# Nanobody substitutions at the helical face of a DUF4476 domain

A leucine on the side of a helix, flanked by small alanines and polar side chains, marks this site on the DUF4476 domain-containing protein of *Hymenobacter* sp. CRA2. All structures and binding outcomes here are computational estimates, and none has been measured.

Target: MRARSFDDQKVVLAKQALAETDINSEDLRRLLSGIDFDRGRLELAKFAYAHVADRHNFYRVYDVFTFDASVREMQQYIEQNRGA

Starting nanobody: EVQLLESGGGLVQPGGSLRLSCAASGRTFSIRTIGWFRQAPGKGREFVATIEWSSGSTYYGDSVKGRFTISRDNSKNTAYLQMNSLRAEDTAVYYCAAFSLRPGRSGPGGSEYYWGQGTQVTVSS

Co-folded model of the target and the binder:
Amino acid sequence: MRARSFDDQKVVLAKQALAETDINSEDLRRLLSGIDFDRGRLELAKFAYAHVADRHNFYRVYDVFTFDASVREMQQYIEQNRGA
Amino acid sequence: EVQLLESGGGLVQPGGSLRLSCAASGRTFSIRTIGWFRQAPGKGREFVATIEWSSGSTYYGDSVKGRFTISRDNSKNTAYLQMNSLRAEDTAVYYCAAFSLRPGRSGPGGSEYYWGQGTQVTVSS
């Protein structure tokens, strides 16, 4: 039987938890690896970025993404959110 | 590691009320969020409500705001969904869900997400 994806529901649950708490990069990587597809991984990773306590380690997150385009999208998001 | 048991579903008339319960067991220390989703026949799962376990902050889907209230009892590891002013369009299977975060675990991603088996709510005259 093929596994069902509940990525949308997982992202909703995780966002609610992370809205009120910080997370380190390794825990975020582990959390994202529990999401089945890069679309959901990207959505959650972008939301979580503001809550990452150790952003210098954020590069550890990139290996959860299946596609290089997803990594580039996340990198672009980070560049756009560094501010002036 | 976390198991969720829903109860309280049933048949109710329009305008009536029900209270759903979601009892969590197992490694409940690390639960951060409990929530409810619902699925009507032929439709996708719809977000209903969540509660952040430590702060008690609550969030609701637009279709249930003002009618449903989520709450928790940390001593019983149980979340409740009070559903008032029920309508026919509230008919669905209601699923309890939990998000658990265990800091510092290594290795392949474990399940941080847990689901109950669902409880039927039917609103009918």
């Amino acid at each position: 039987m093929r596994a069902r994806s509940f990525d949308d529901q997982k992202v909703v649950l995780a966002k609610q938890a992370l809205a009120e708490t910080d997370i380190n990069s390794e825990d975020l990587r582990r959390l994202l690896s529990g999401i089945d597809f890069d679309r959901g991984r990207l959505e959650l990773a972008k939301f979580a970025y503001a809550h990452v306590a150790d952003r210098h380690n954020f590069y550890r997150v990139y290996d959860v993404f299946t596609f290089d385009a997803s990594v580039r999208e996340m990198q672009q998001y980070i560049e756009q959110n560094r501010g002036a | 590691e976390v198991q969720l048991l829903e109860s309280g579903g049933g048949l109710v008339q329009p305008g009536g009320s029900l209270r759903l319960s979601c009892a969590a067991s197992g490694r409940t220390f690390s639960i951060r969020t409990i929530g409810w989703f619902r699925q009507a026949p032929g439709k996708g799962r719809e977000f209903v409500a969540t509660i952040e376990w430590s702060s008690g902050s609550t969030y609701y889907g637009d279709s249930v705001k003002g009618r449903f209230t989520i709450s928790r009892d940390n001593s019983k590891n149980t979340a409740y969904l009070q559903m008032n002013s029920l309508r026919a369009e509230d008919t669905a299977v209601y699923y309890c869900a939990a998000f658990s975060l265990r800091p510092g675990r290594s290795g392949p991603g474990g399940s941080e997400y847990y689901w109950g088996q669902g409880t039927q709510v039917t609103v009918s005259s």

Numbering is sequential along each chain, without an antibody scheme. That leucine, target Leu13, is covered by binder Phe37, Ala97 and Phe99. Binder CDR2 faces target Gln16 and Glu20, while CDR3 reaches Asp27, Arg30 and Leu31. Each candidate is built from and compared with the incumbent, the best design so far.

## 1. Ser57→Asp, Pro103→Ala, Arg105→Trp

These substitutions are predicted to impair binding severely, leaving no reliable pose. In CDR2, Ser57 hydrogen-bonds to target Glu20, which an aspartate would probably repel. In CDR3, Pro103 grazes target Asp27 and Arg105 lies near the like-charged Arg30. Removing that repulsion does not rescue the combination.

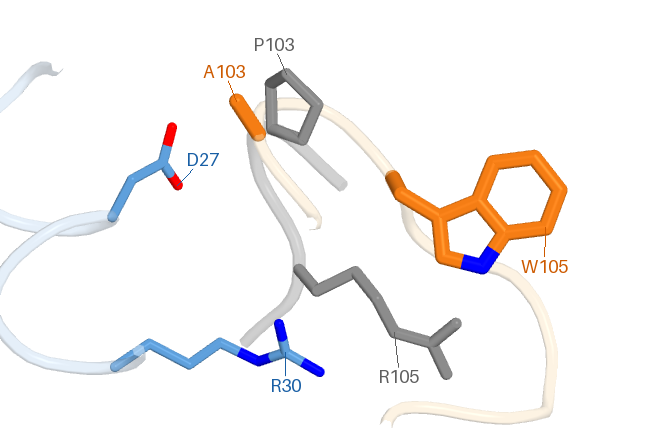
Arg105→Trp and Pro103→Ala laid onto the incumbent's pose near target Asp27 and Arg30, with old side chains gray, new ones orange and target residues blue. Throughout, dashed lines are the polar contacts of just the one model drawn; only those that persist from model to model count as bonds in the text.

## 2. Phe99→Arg, Ser111→Gly, Tyr113→Trp

This CDR3 candidate is far less likely to bind, by the model, and cannot be placed with confidence. Phe99 covers target Leu13, Ala14, Ala17 and Leu31, a nonpolar patch ill suited to arginine's charge. Tyr113 rests against target Lys10 and Leu31, and Ser111 has no lasting contact. Their separate effects are unresolved.

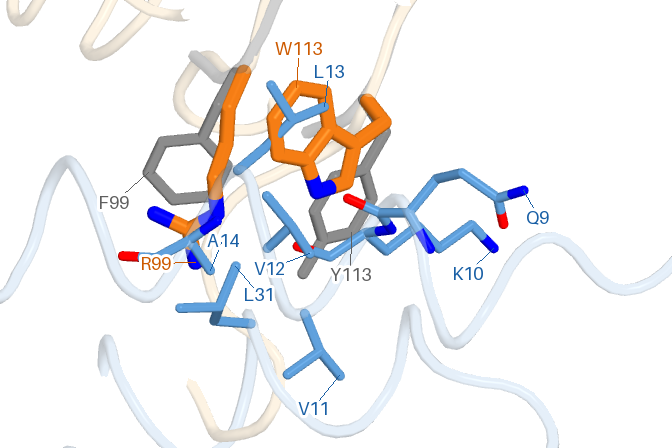
Phe99→Arg and Tyr113→Trp laid onto the incumbent's pose near target Lys10, Leu13 and Leu31.

## 3. Gly35→Tyr, Tyr113→Leu

The pair is predicted to destabilize the complex greatly, and no dependable pose emerges. Gly35 in CDR1 just brushes target Leu13, where a tyrosine may lack room. Leucine at 113 stays hydrophobic but gives up the ring that meets target Lys10 and Leu31.

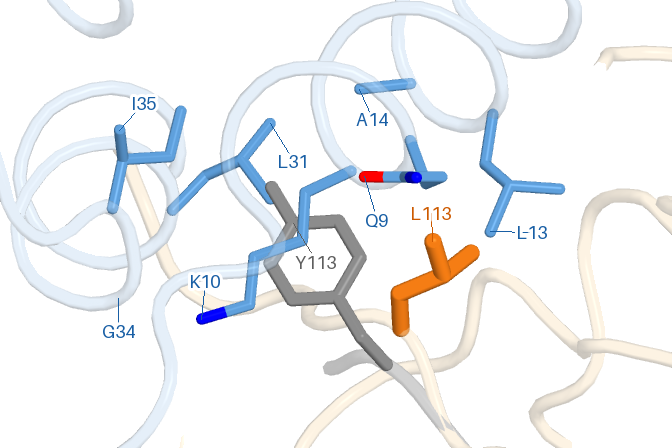
Tyr113→Leu laid onto the incumbent's pose near target Lys10, Leu13 and Leu31.

## 4. Thr33→Ser, Phe99→Asn

Predicted binding is much impaired, with the pose uncertain. Thr33 in CDR1 only skims target Leu13, Gln16 and Ala17, and serine removes just a methyl group. The likelier cause is Asn99, too small and polar to replace phenylalanine over the leucines.

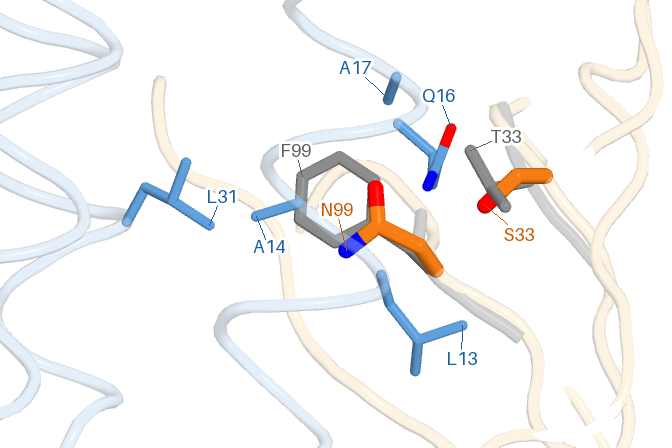
Phe99→Asn and Thr33→Ser laid onto the incumbent's pose near target Leu13, Ala17 and Leu31.

## 5. Gly35→Arg, Tyr59→Pro, Tyr113→Arg

The model finds this candidate far less likely to bind and settles on no pose. Arg35 would bring bulk and charge toward target Leu13, and Arg113 would approach the positive Lys10. Proline removes Tyr59's contact with target Gln16 and may distort the strand at the end of CDR2.

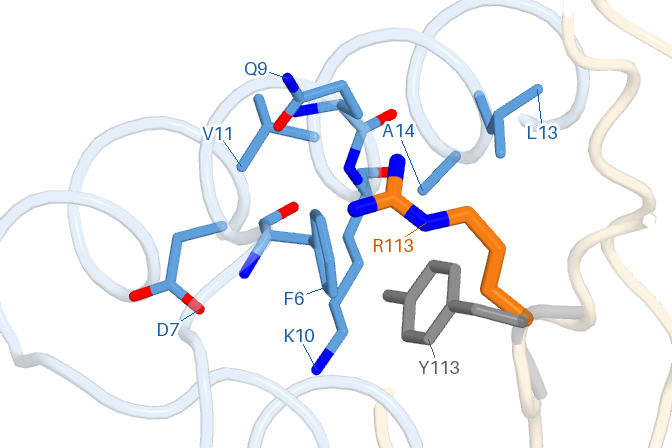
Tyr113→Arg laid onto the incumbent's pose near target Gln9, Lys10 and Leu13.

## 6. Tyr113→Ser

Alone, this substitution is predicted to be very harmful, and the pose becomes unreliable. Serine keeps a hydroxyl but cannot span target Lys10 and Leu31. Tyrosine's value therefore seems to lie in its broad ring, which can cover both a leucine and the hydrocarbon stem of a lysine.

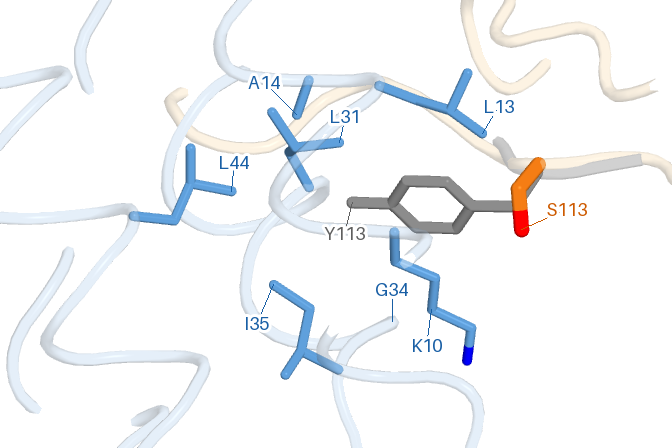
Tyr113→Ser laid onto the incumbent's pose near target Lys10 and Leu31.

## 7. Thr33→Lys, Glu112→Asp, Tyr113→Gln

Together these are predicted to destabilize the complex sharply, with no trustworthy pose. Glu112 in CDR3 forms a salt bridge with target Arg30 and touches Leu31, both harder for the shorter aspartate to reach. Lys33 may crowd the target helix, and Gln113 lacks the aromatic ring.

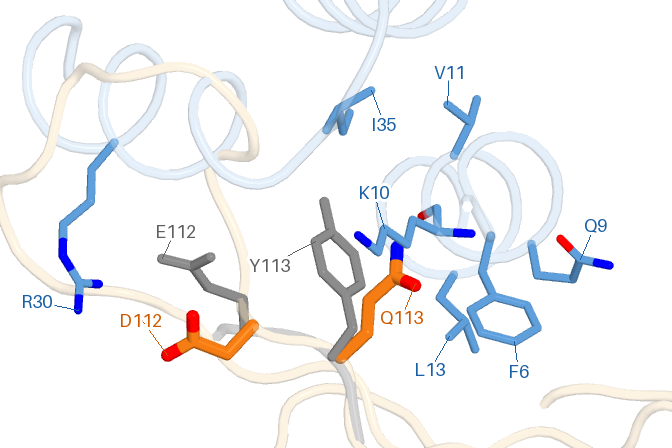
Tyr113→Gln and Glu112→Asp laid onto the incumbent's pose near target Lys10 and Arg30.

## 8. Thr50→Ala, Tyr113→Gln

Binding is far less likely, by the model, which again cannot place the nanobody. Alanine trims the CDR2 side chain lying against target Gln16. Losing the ring at 113 may be explanation enough, given candidate 6, although glutamine is not tested alone.

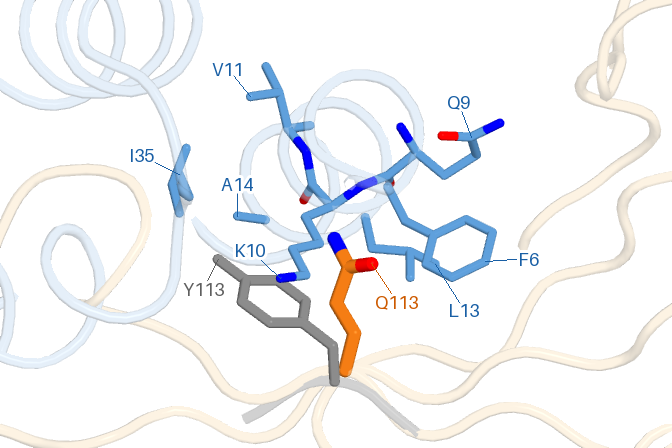
Tyr113→Gln laid onto the incumbent's pose near target Lys10 and Leu13.

## 9. Tyr59→Thr

This substitution is predicted to improve binding, and the candidate becomes the incumbent. Where tyrosine leans against target Gln16, threonine hydrogen-bonds to it, suggesting that a short polar group suits this amide. Binder Glu52 and Arg105 also lose their like-charge approaches to target Glu20 and Arg30, respectively, which may help, though binder Ser55 loses its bond to Glu20.

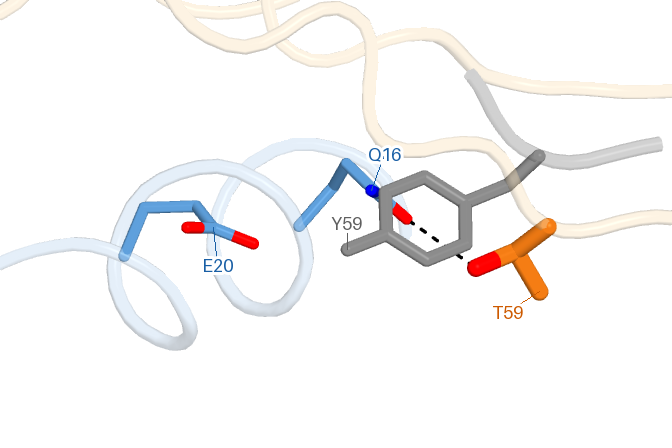
Tyr59→Thr near target Gln16 and Glu20.

## 10. Thr33→Val, Arg102→Tyr

The pair is predicted to be helpful, and both join Thr59 in the incumbent. After candidate 9, Thr33 hydrogen-bonds to the target backbone at Leu13 and Ala17. Valine, similar in shape but nonpolar, instead nestles against Gln16 and Ala17. Neither residue at CDR3 position 102 holds a steady contact.

Elsewhere, binder Ser55 regains target Glu20 and Gly109 makes a backbone hydrogen bond with Asp27. However, binder Thr50 and Thr59 lose their bonds to Gln16, and Glu52 again nears Glu20. These mixed changes do not clearly explain the gain.

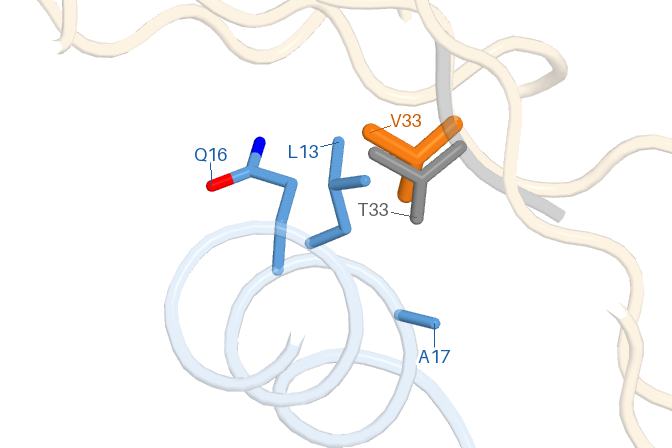
Thr33→Val near target Leu13, Gln16 and Ala17.

## 11. Ser55→Gly

This substitution is predicted to impair binding and is dropped. Glycine lacks the hydroxyl that bonds to target Glu20 and may loosen CDR2. Binder Gly109 also loses its bond to Asp27. Relief of the Glu52 repulsion and new contacts from binder Arg105 and Glu112 to target Arg30 and Leu31 apparently do not compensate.

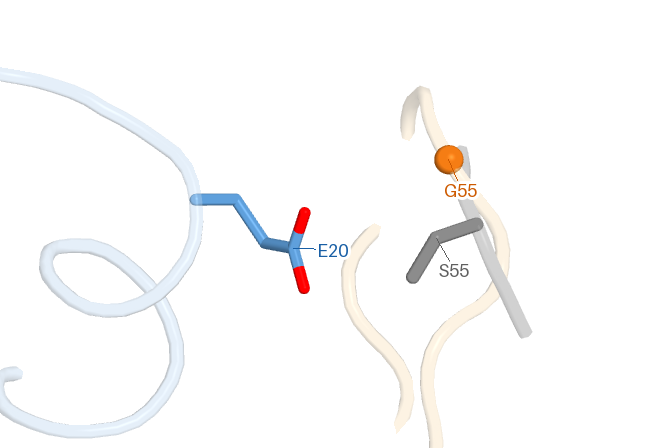
Ser55→Gly near target Glu20.

## 12. Ala97→Met, Ser111→Phe

The model rates this CDR3 pair as strongly harmful. The original residues only graze target Leu13 and Leu31, whereas Met97 presses against Gln9 and Leu13, and Phe111 against Leu31. But the pose shifts. Although binder Tyr113 gains a bond to the Lys10 backbone, Glu52 and Ser57 lose their hold on Gln16, and Ser55 on Glu20. The added bulk seems to displace CDR2.

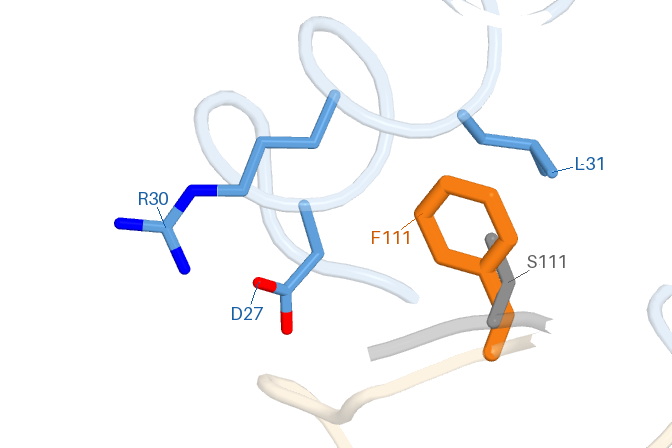
Ser111→Phe near target Asp27, Arg30 and Leu31.

## 13. Glu52→Ser, Ser57→Asn, Tyr113→Trp

These substitutions are predicted to stabilize the complex, and all enter the incumbent. Ser52 replaces a repulsion from target Glu20 with a hydrogen bond. Asn57 keeps the backbone bond with Gln16 and also bonds to Glu20, so neutral donors now surround that carboxylate.

Tyr113 in the preceding incumbent contacts target Lys10 and Leu13. Tryptophan extends this to Leu31 and Gly34 and hydrogen-bonds to the Lys10 backbone. No substitution can be credited alone, but tryptophan's fit here suggests that its companions caused the loss in candidate 2.

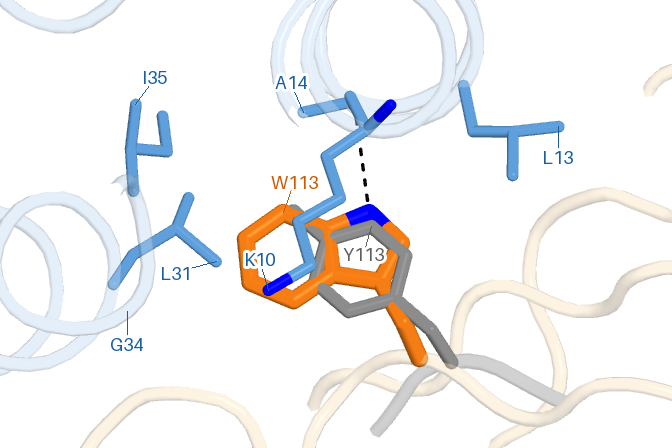
Tyr113→Trp near target Lys10, Leu13, Leu31 and Gly34.

## 14. Trp113→Arg

With this substitution the nanobody is far less likely to bind, by the model, and has no reliable pose. Arginine is long and can donate hydrogen bonds, but it replaces a broad nonpolar surface with a charge beside target Lys10, Leu13 and Leu31. Size alone appears insufficient.

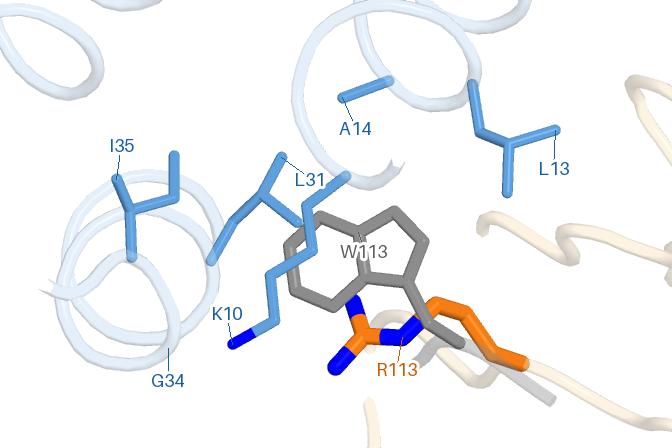
Trp113→Arg near target Lys10, Leu13 and Leu31.

## 15. Ser55→Pro, Phe99→Arg, Tyr102→Asn

The combination is predicted to be very harmful, leaving the pose undetermined. Proline cannot donate Ser55's hydrogen bond to target Glu20, and Arg99 again brings charge to the nonpolar patch. Tyr102 only brushes target Asp27, so its replacement probably matters less.

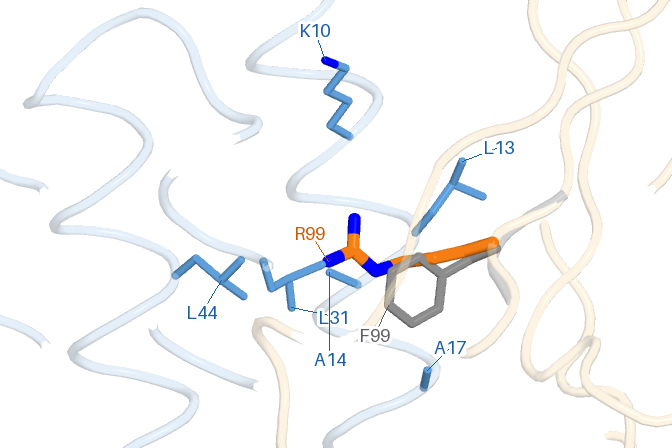
Phe99→Arg laid onto the incumbent's pose near target Leu13, Ala14, Ala17 and Leu31.

## 16. Val33→Thr, Phe99→Arg, Gly104→Ala

These substitutions are predicted to impair binding greatly, and no credible pose remains. Thr33 is tolerated in earlier incumbents, while Ala104 might disturb the CDR3 backbone that bonds to target Asp27. Arg99 is the chief suspect, since every candidate lacking Phe99 fares badly, although none changes it alone.

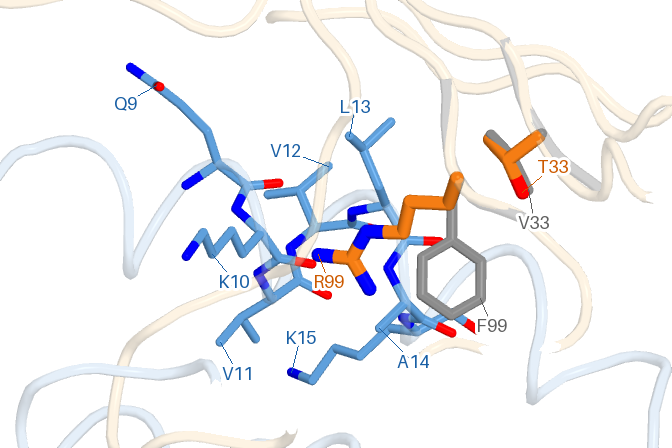
Phe99→Arg and Val33→Thr laid onto the incumbent's pose near target Leu13 and Ala14.

## The best design

Candidate 13 is the best overall, carrying Thr33→Val, Glu52→Ser, Ser57→Asn, Tyr59→Thr, Arg102→Tyr and Tyr113→Trp. It has a confidently modelled interface and is predicted to be far more likely to bind than the starting nanobody.

Final nanobody: EVQLLESGGGLVQPGGSLRLSCAASGRTFSIRVIGWFRQAPGKGREFVATISWSSGNTTYGDSVKGRFTISRDNSKNTAYLQMNSLRAEDTAVYYCAAFSLYPGRSGPGGSEWYWGQGTQVTVSS

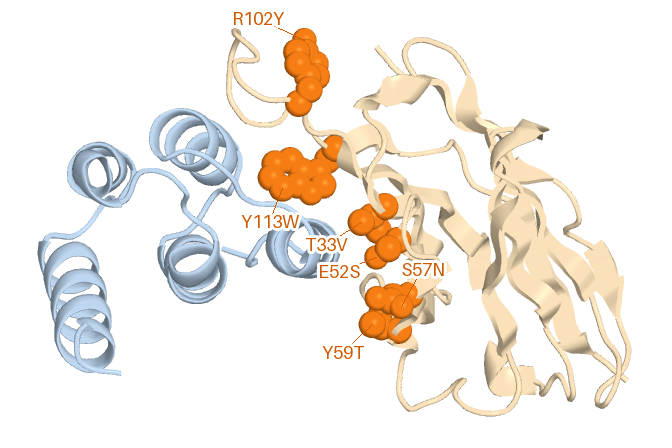
The whole final complex, with the target pale blue, the binder pale orange and side chains that differ from the start as orange spheres.

## What this target wants from a binder

The predictions favor aromatic cover for the surface around target Leu13 and Leu31: phenylalanine at binder position 99, and tryptophan or tyrosine at 113, beside target Lys10. Framework Phe37, Arg45, Phe47 and Trp115 extend the contact along the target helix, and CDR3 Leu101 meets target Ile23, though none of these is varied.

Around target Gln16 and Glu20, the model favors neutral hydrogen-bonding side chains, namely Thr50, Ser52, Ser55 and Asn57, with threonine at 59 and a compact valine at 33.

The predictions argue against small or charged replacements for the aromatics at 99 and 113, and against losing the hydroxyl at 55. On evidence from combined substitutions only, they also disfavor acidic side chains facing target Glu20 and added bulk at binder positions 35, 97 and 111.